Variants of a minibinder against the endoribonuclease YbeY

The target is the endoribonuclease YbeY from Chloroflexota, possibly a single domain of the full protein. The site is an extended surface formed by several strands and the helices and loops around them.

Target sequence: MSAYSIHLNVRRAYRPLVPSKRLKRAISQTLAAHQVRHGAALTLIVTDDQTVQQLNRAHRGVDAPTDILSFPSEPFSEELAQEMLAVAEQAGALSPEIGAELQPYLGDLIIALPYTQRHAAELGHSLEDELVLLVIHGTLHLLGYDHDNAENQARMWQKQTELLTALGITKLKIPHFPLGESHEGTAD

Starting binder, 90 residues: MRRRRKRKRRDYPNDFEFFSDYIISRQIRRELVIAILIEILALQRELDEIERRGGPGAAEAAAFVRNQIAALFELHLDVIAEYDFDLDDD

Co-folded model of the target and the binder:
Amino acid sequence: MSAYSIHLNVRRAYRPLVPSKRLKRAISQTLAAHQVRHGAALTLIVTDDQTVQQLNRAHRGVDAPTDILSFPSEPFSEELAQEMLAVAEQAGALSPEIGAELQPYLGDLIIALPYTQRHAAELGHSLEDELVLLVIHGTLHLLGYDHDNAENQARMWQKQTELLTALGITKLKIPHFPLGESHEGTAD
Amino acid sequence: MRRRRKRKRRDYPNDFEFFSDYIISRQIRRELVIAILIEILALQRELDEIERRGGPGAAEAAAFVRNQIAALFELHLDVIAEYDFDLDDD
């Protein structure tokens, strides 16, 4: 049914707060807007503040709380994947497992749920809308966007606004991610 | 062929160690997968050359290279680690 494989993993205590279908839809629309190849996959994890802060320290060298971390993975090119599928067929090694492993993997997104809930409340945002913003933001990072300078920030902010508007979300304070703040991990 | 056992959250002291291992392991395994795929492509080029030239012993040489390619596809699967993301399974 879905063109993309979005592996959502939520701590049980947080599951009533997480609109899983809405988040998967937001991610899928972000990927489709960038013509990402069907079959592409990513992992979304929703966990506690301490875990995210420890990951931020260990993998980014930043000992600070944050709402989301992105850990990009460079996907196989379509050309390489097609060459390998052809070779696997010729070798009699073609299997669903080989096919699955050759699908593009974009990376991992990890959300600190309690921090996000508090931050949304401070900004007058609903938690659901804030989570949608975060997964759009994180997915754009997995696609190579950044806000490390004013030009990149403006480009990323404009895309976030377009995607949120398409999803009927128009009340958020879009300059939510200040210039120079990094949410990308170093695990690549 | 035997798949690796799933790594479970309970095998780690906390979520941080579990996810940190997952992130690091994913990057290392991607590097290994790429190396295996590059070797497979090189063997495929060798196989194509053997079959193009033909001659005595070509069938046996081709079969040997095909077996190496198949073995590398199996090695590719052995490199894959699976993680059980049931975070509440303590």
């Amino acid at each position: 049914m879905s063109a993309y494989s979005i592996h959502l993993n939520v701590r049980r205590a947080y599951r009533p707060l997480v609109p899983s279908k809405r988040l998967k839809r937001a991610i899928s629309q972000t990927l489709a807007a960038h013509q990402v190849r069907h079959g592409a996959a990513l992992t979304l994890i929703v966990t506690d503040d301490q875990t995210v802060q420890q990951l931020n320290r260990a993998h980014r060298g930043v000992d600070a709380p944050t709402d989301i971390l992105s850990f990009p993975s460079e996907p196989f090119s379509e050309e390489l994947a097609q060459e390998m599928l052809a070779v696997a067929e010729q070798a009699g090694a073609l299997s669903p497992e080989i096919g699955a492993e050759l699908q593009p993997y974009l990376g991992d997104l990890i959300i600190a749920l309690p921090y996000t809930q508090r931050h949304a409340a401070e900004l007058g945002h609903s938690l659901e809308d804030e989570l949608v913003l975060l997964v759009i933001h994180g997915t754009l990072h997995l696609l190579g966007y950044d806000h490390d300078n004013a030009e990149n920030q403006a480009r990323m902010w404009q895309k976030q606004t377009e995607l949120l508007t398409a999803l009927g979300i128009t009340k958020l304070k879009i300059p939510h991610f200040p210039l120079g703040e990094s949410h990308e991990g170093t695990a690549d | 062929m035997r798949r690796r056992r799933k790594r479970k959250r309970r095998d780690y002291p906390n979520d941080f160690e579990f996810f940190s291992d997952y992130i690091i392991s994913r990057q290392i395994r991607r590097e290994l997968v790429i190396a295996i795929l590059i070797e497979i492509l090189a063997l495929q080029r060798e196989l194509d050359e053997i079959e193009r030239r033909g001659g005595p012993g070509a069938a046996e040489a081709a079969a040997f290279v095909r077996n190496q390619i198949a073995a590398l596809f199996e090695l590719h699967l052995d490199v894959i680690a699976e993680y059980d993301f049931d975070l509440d399974d303590d």

The binder meets the site with two helices and its terminal loops. Each mutant is made from, and compared with, the best design so far, called the incumbent. All structures and effects on binding are estimates from computation, and none has been measured.

The first mutant, R3H, replaces an arginine in the binder's N-terminal loop that forms a salt bridge with target E97. For binding to the target, the swap is predicted to be neutral, and it is not kept. H3 has no stable partner, which suggests that this outlying salt bridge contributes little.

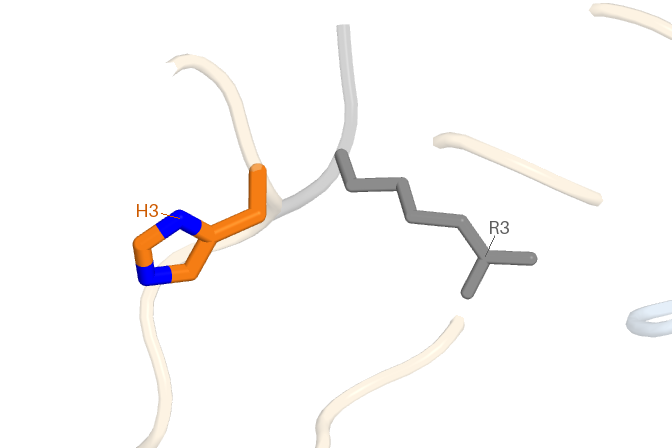
R3H, with the old binder overlaid on the new pose, the old side chain in gray and the new in orange; target residues, blue in close-ups, are too distant to appear here. Dashes in these pictures mark polar contacts in a single prediction; the text goes by what most predictions agree on, which may be fewer bonds.

R26D/R30F replaces two arginines in the binder's first helix. R26 pairs with target D108, hydrogen-bonds to S73 and the F71 backbone, and rests on Y105, while R30 lies along the target's E74 to F76 loop and bonds to its backbone. Carrying both swaps, the binder is predicted to bind far worse than the incumbent, which stays. No reliable pose emerges. Repulsion from target D108 and lost hydrogen bonds may act together, but neither swap can be blamed alone.

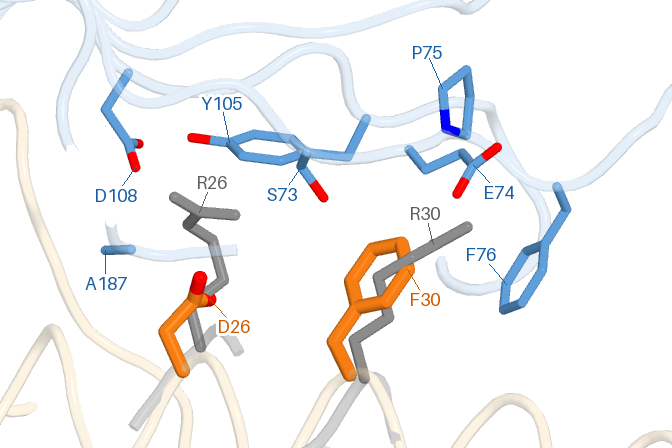
R26D/R30F overlaid on the earlier design's pose, with target S73 to F76, Y105 and D108.

L41V shortens a first-helix leucine that lies against target E83 and M84. Predicted binding stays put, and the swap is set aside. V41 still reaches E83 but not M84, so the latter contact appears dispensable.

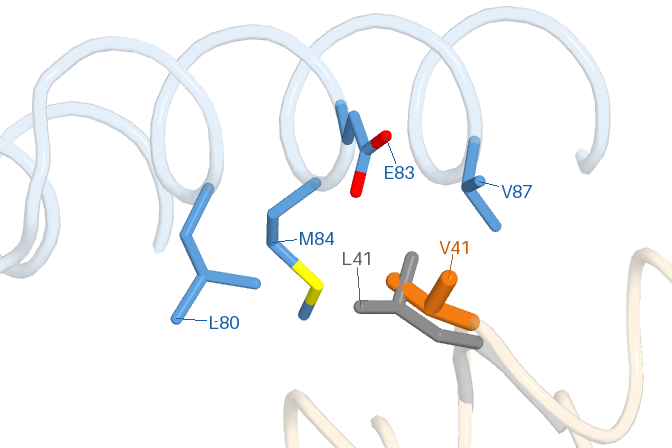
L41V beside target L80, E83, M84 and V87.

E31L replaces a first-helix glutamate that has no lasting contact with the target. With this swap in the binder, modelled affinity holds, and the incumbent is unchanged. Leucine finds no partner either, which probably explains the indifference.

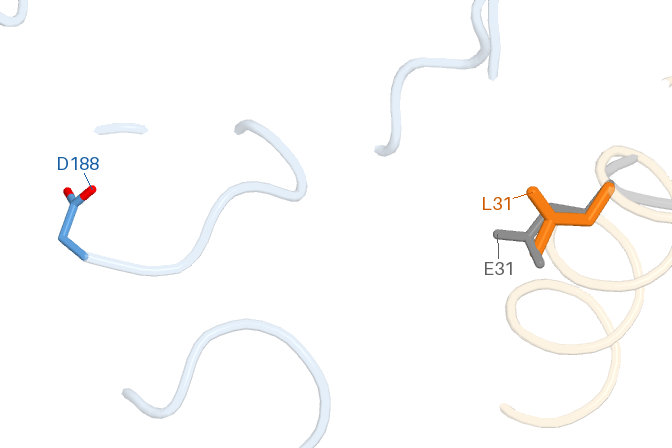
E31L with target D188.

L41I/L87V alters the leucine against target E83 and M84, along with a leucine in the binder's C-terminal tail that touches target R11 and makes a backbone hydrogen bond to it. The variant is predicted to bind the target better and becomes the incumbent. I41 retains only the E83 contact, and the backbone bond of binder V87 goes to target N9. Binder F19 also meets N9, leaving target T47 and T51, while binder R29 and V33 reach target E101. The gain may come from this broader resettling, and the shares of the two swaps cannot be separated.

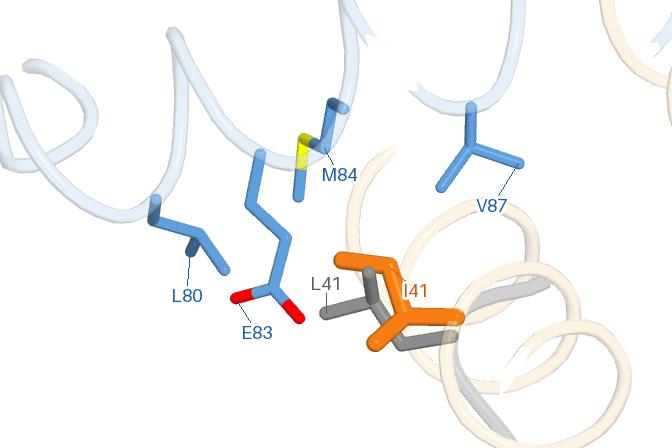
L41I beside target L80, E83, M84 and V87.

D15R/S20M changes the early part of the first helix. Binder D15 forms a salt bridge with target R11, hydrogen-bonds to T47 and touches T51, and binder S20 hydrogen-bonds to target H59. For this pair, computed binding gets far worse, and the mutant is dropped. The pose shifts, with R15 against target R11 and T51 and M20 against L55. Adjacent positive charges and a bulky replacement for the small polar serine are both plausible causes.

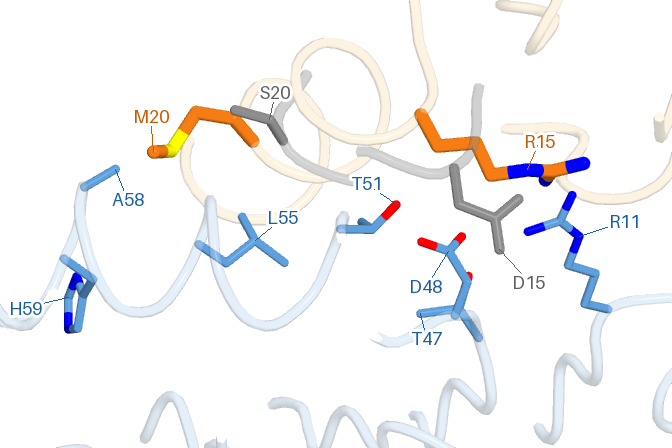
D15R/S20M among target R11, T47, T51, L55 and H59.

D15T/V87L exchanges the same aspartate, the partner of target R11, T47 and T51, and restores leucine where the tail bonds to target N9. The combination is predicted to be strongly detrimental to binding and is not kept. T15 touches only T51, and L87 returns to R11. Hydrogen bonds from binder Y22 to target T43 and from binder R26 to target S73 also disappear. The cost may reflect these scattered losses together more than any single bond.

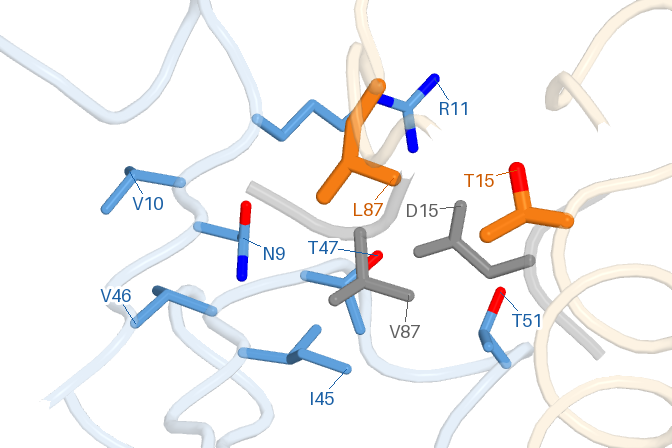
D15T/V87L, with the old binder overlaid on the new pose, near target N9, R11, I45, T47 and T51.

I34E puts a charged side chain in place of a first-helix isoleucine that rests on target F76. Carrying I34E, the binder is expected to bind better than the incumbent, and takes its place. E34 still lies against F76, and binder L37 gains contact with target L102. The methylene groups of glutamate may preserve the packing while its charged end suits solvent, but no new salt bridge accounts for the improvement.

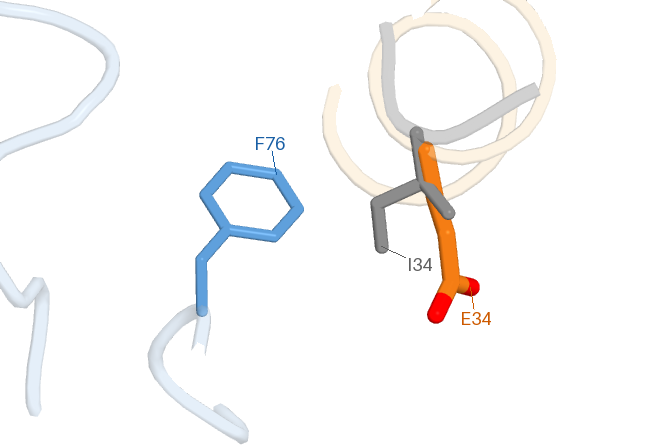
I34E next to target F76.

L37G/H76V removes a first-helix side chain that touches target F76, M84 and L102, and shrinks a second-helix histidine that touches target I98. Predicted binding goes up, and both swaps are carried forward. G37 only grazes target L80 and M84, and V76 hardly reaches I98. Farther away, binder Y22 trades its contacts with target D108 for packing against T43, and binder R30 gains a bond to the target P75 backbone. Less bulk may let the helices settle differently, though the local contacts do not explain the gain.

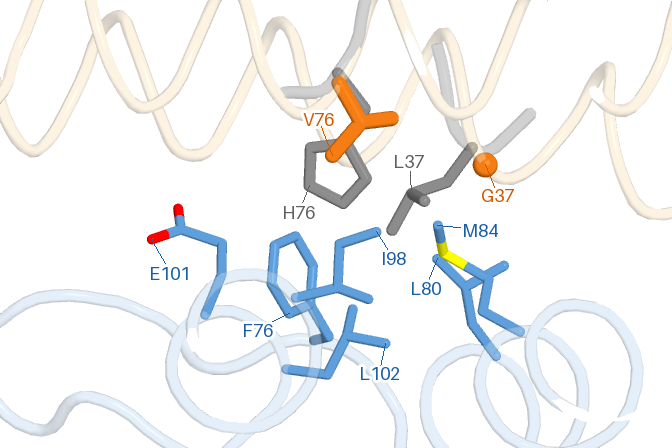
L37G/H76V among target F76, L80, M84, I98, E101 and L102.

V33I enlarges a first-helix valine lying against target F76 and E101. When isoleucine goes in, predicted affinity holds, so valine stays. I33 touches the same residues, and its extra carbon apparently adds nothing useful.

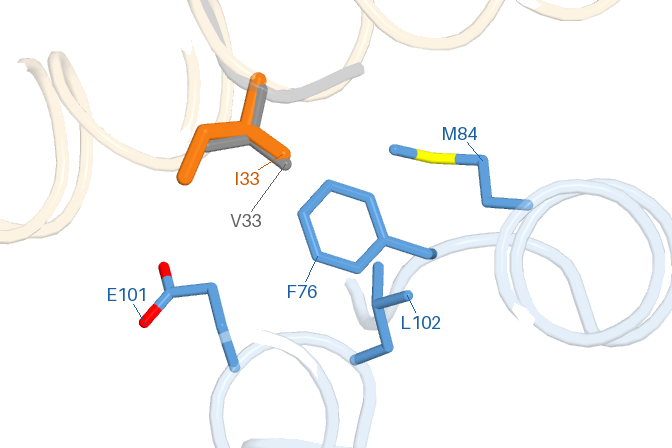
V33I with target F76, M84, E101 and L102.

D15P/R26E replaces the aspartate that bonds to target R11 and T47, touches T51 and sits near the like-charged D48. It also reverses the charge of binder R26, which in this incumbent only rests on target Y105. The variant is predicted to bind about as well and is not adopted. P15 keeps the T51 contact, E26 scarcely meets Y105, and binder F19 gains target L55. Neither the D15 salt bridge nor a positive charge at position 26 is therefore essential in this background. Proline is often tolerated at the start of a helix, and relief from target D48 may offset the lost bonds.

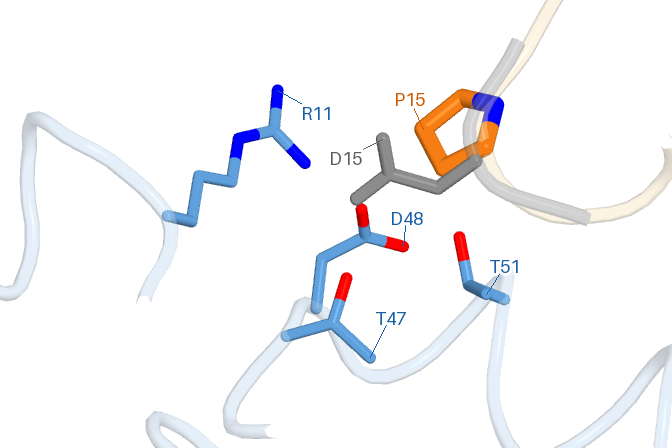
D15P near target R11, T47, D48 and T51.

F19Y/V87L adds a hydroxyl to a first-helix ring lying on target N9 and I45, and lengthens the tail valine that bonds to target N9 and touches T43. Here modelled binding stays where it was, as does the incumbent. Y19 keeps the ring's contacts, hydrogen-bonds to N9 and reaches target T47. L87 now makes the same contacts as valine, suggesting that the tail's placement depends on the rest of the binder. The new hydrogen bond may merely repay the cost of taking the hydroxyl out of water.

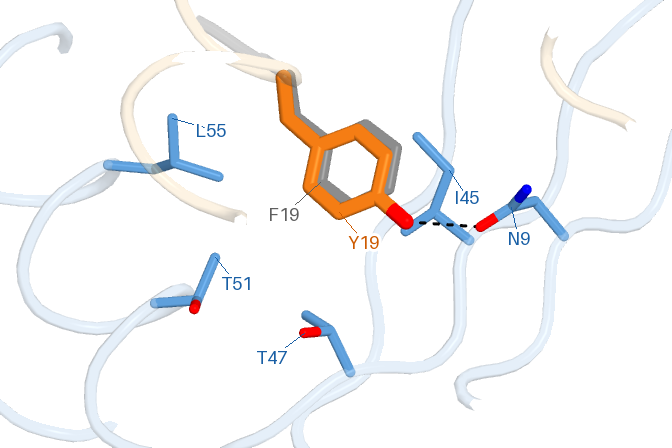
F19Y against target N9, I45, T47, T51 and L55.

I41L/F73Y alters a first-helix isoleucine touching target L80 and E83 and a second-helix ring touching target V87, A88 and A93. For predicted binding, the pair is neutral, and neither swap is kept. L41 adds target M84, while Y73 adds target I98 and hydrogen-bonds to the backbone of M84 and A88. The existing hydrophobic side chains probably serve this patch adequately already.

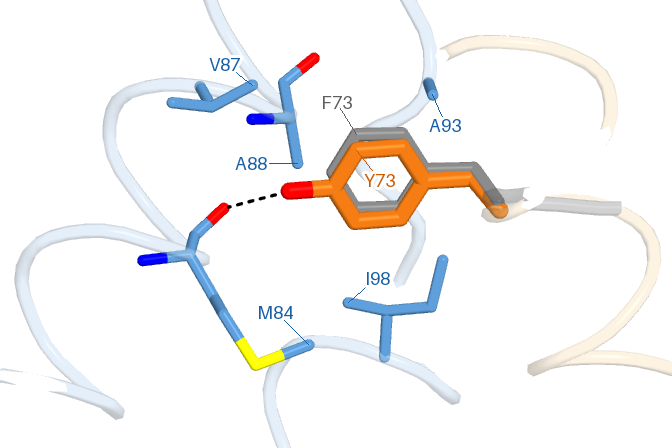
F73Y against target M84, V87, A88, A93 and I98.

R30L replaces the first-helix arginine that bonds to the backbone of target E74 and P75 and lies against E74 and F76. Carrying R30L, the binder is predicted to bind like the incumbent, which is retained. L30 keeps only the F76 contact, and binder I38 gains target L80. Nonpolar packing seems able to stand in for the arginine's hydrogen bonds.

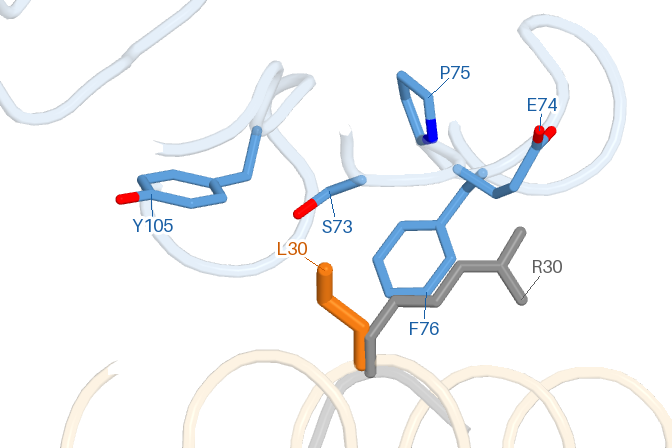
R30L beside target S73 to F76 and Y105.

Y22V/I80Y replaces a first-helix tyrosine that rests on target T43 and hydrogen-bonds to T43 and Y105, and a second-helix isoleucine against target E97 and E101. Computed binding goes down, and the mutant is dropped. V22 makes no persistent contact, whereas Y80 keeps the isoleucine's partners. Binder R26 takes up bonds to T43 and Y105, apparently without making up the difference. Loss of Y22 is the likelier cause, although it is not tested alone.

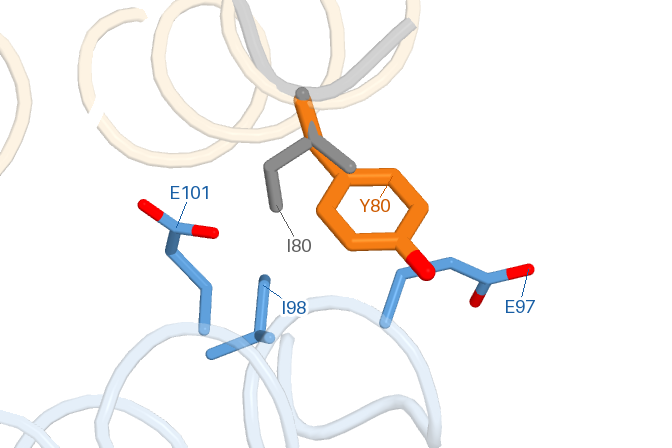
I80Y beside target E97, I98 and E101.

The best design overall is I34E/L37G/L41I/H76V/L87V. It is predicted to bind far better than the start, and its interface is modelled with confidence.

Final sequence: MRRRRKRKRRDYPNDFEFFSDYIISRQIRRELVEAIGIEIIALQRELDEIERRGGPGAAEAAAFVRNQIAALFELVLDVIAEYDFDVDDD

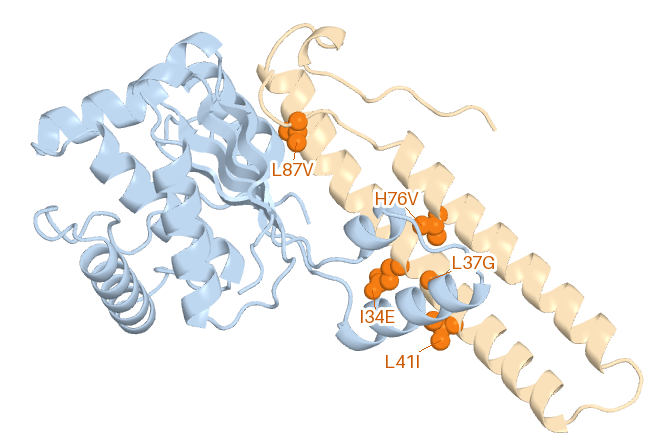
The final complex, with the target in pale blue, the binder in pale orange and side chains that differ from the start as orange spheres.

The predictions favor a binder whose first helix carries most of the interface. Aromatic side chains occupy position 16 against target Q54, L55 and A58, and position 19 against target N9 and I45. Tyrosine at 22 bonds to target T43 and Y105, and a small polar residue at 20 meets target H59. Around target F76, the favored binder residues are arginine or leucine at 30, valine or isoleucine at 33, and glutamate over isoleucine at 34. Binder R29 and R45 pair with target E101 and E83, though neither is varied here.

Against the target's helices, the models favor aliphatic residues at binder positions 40, 41 and 77, an aromatic ring at 73, and the smaller pair of glycine at 37 and valine at 76. The binder's tail lies along target H7 to V10, held largely by hydrogen bonds involving the backbone. Aspartate is a reasonable default at 15, with proline tolerated alongside R26E. The combinations predicted to harm binding, each in the background tested, are R26D/R30F, D15R/S20M, D15T/V87L and Y22V/I80Y, and extra hydroxyls on the rings at 19 and 73 bring no evident benefit.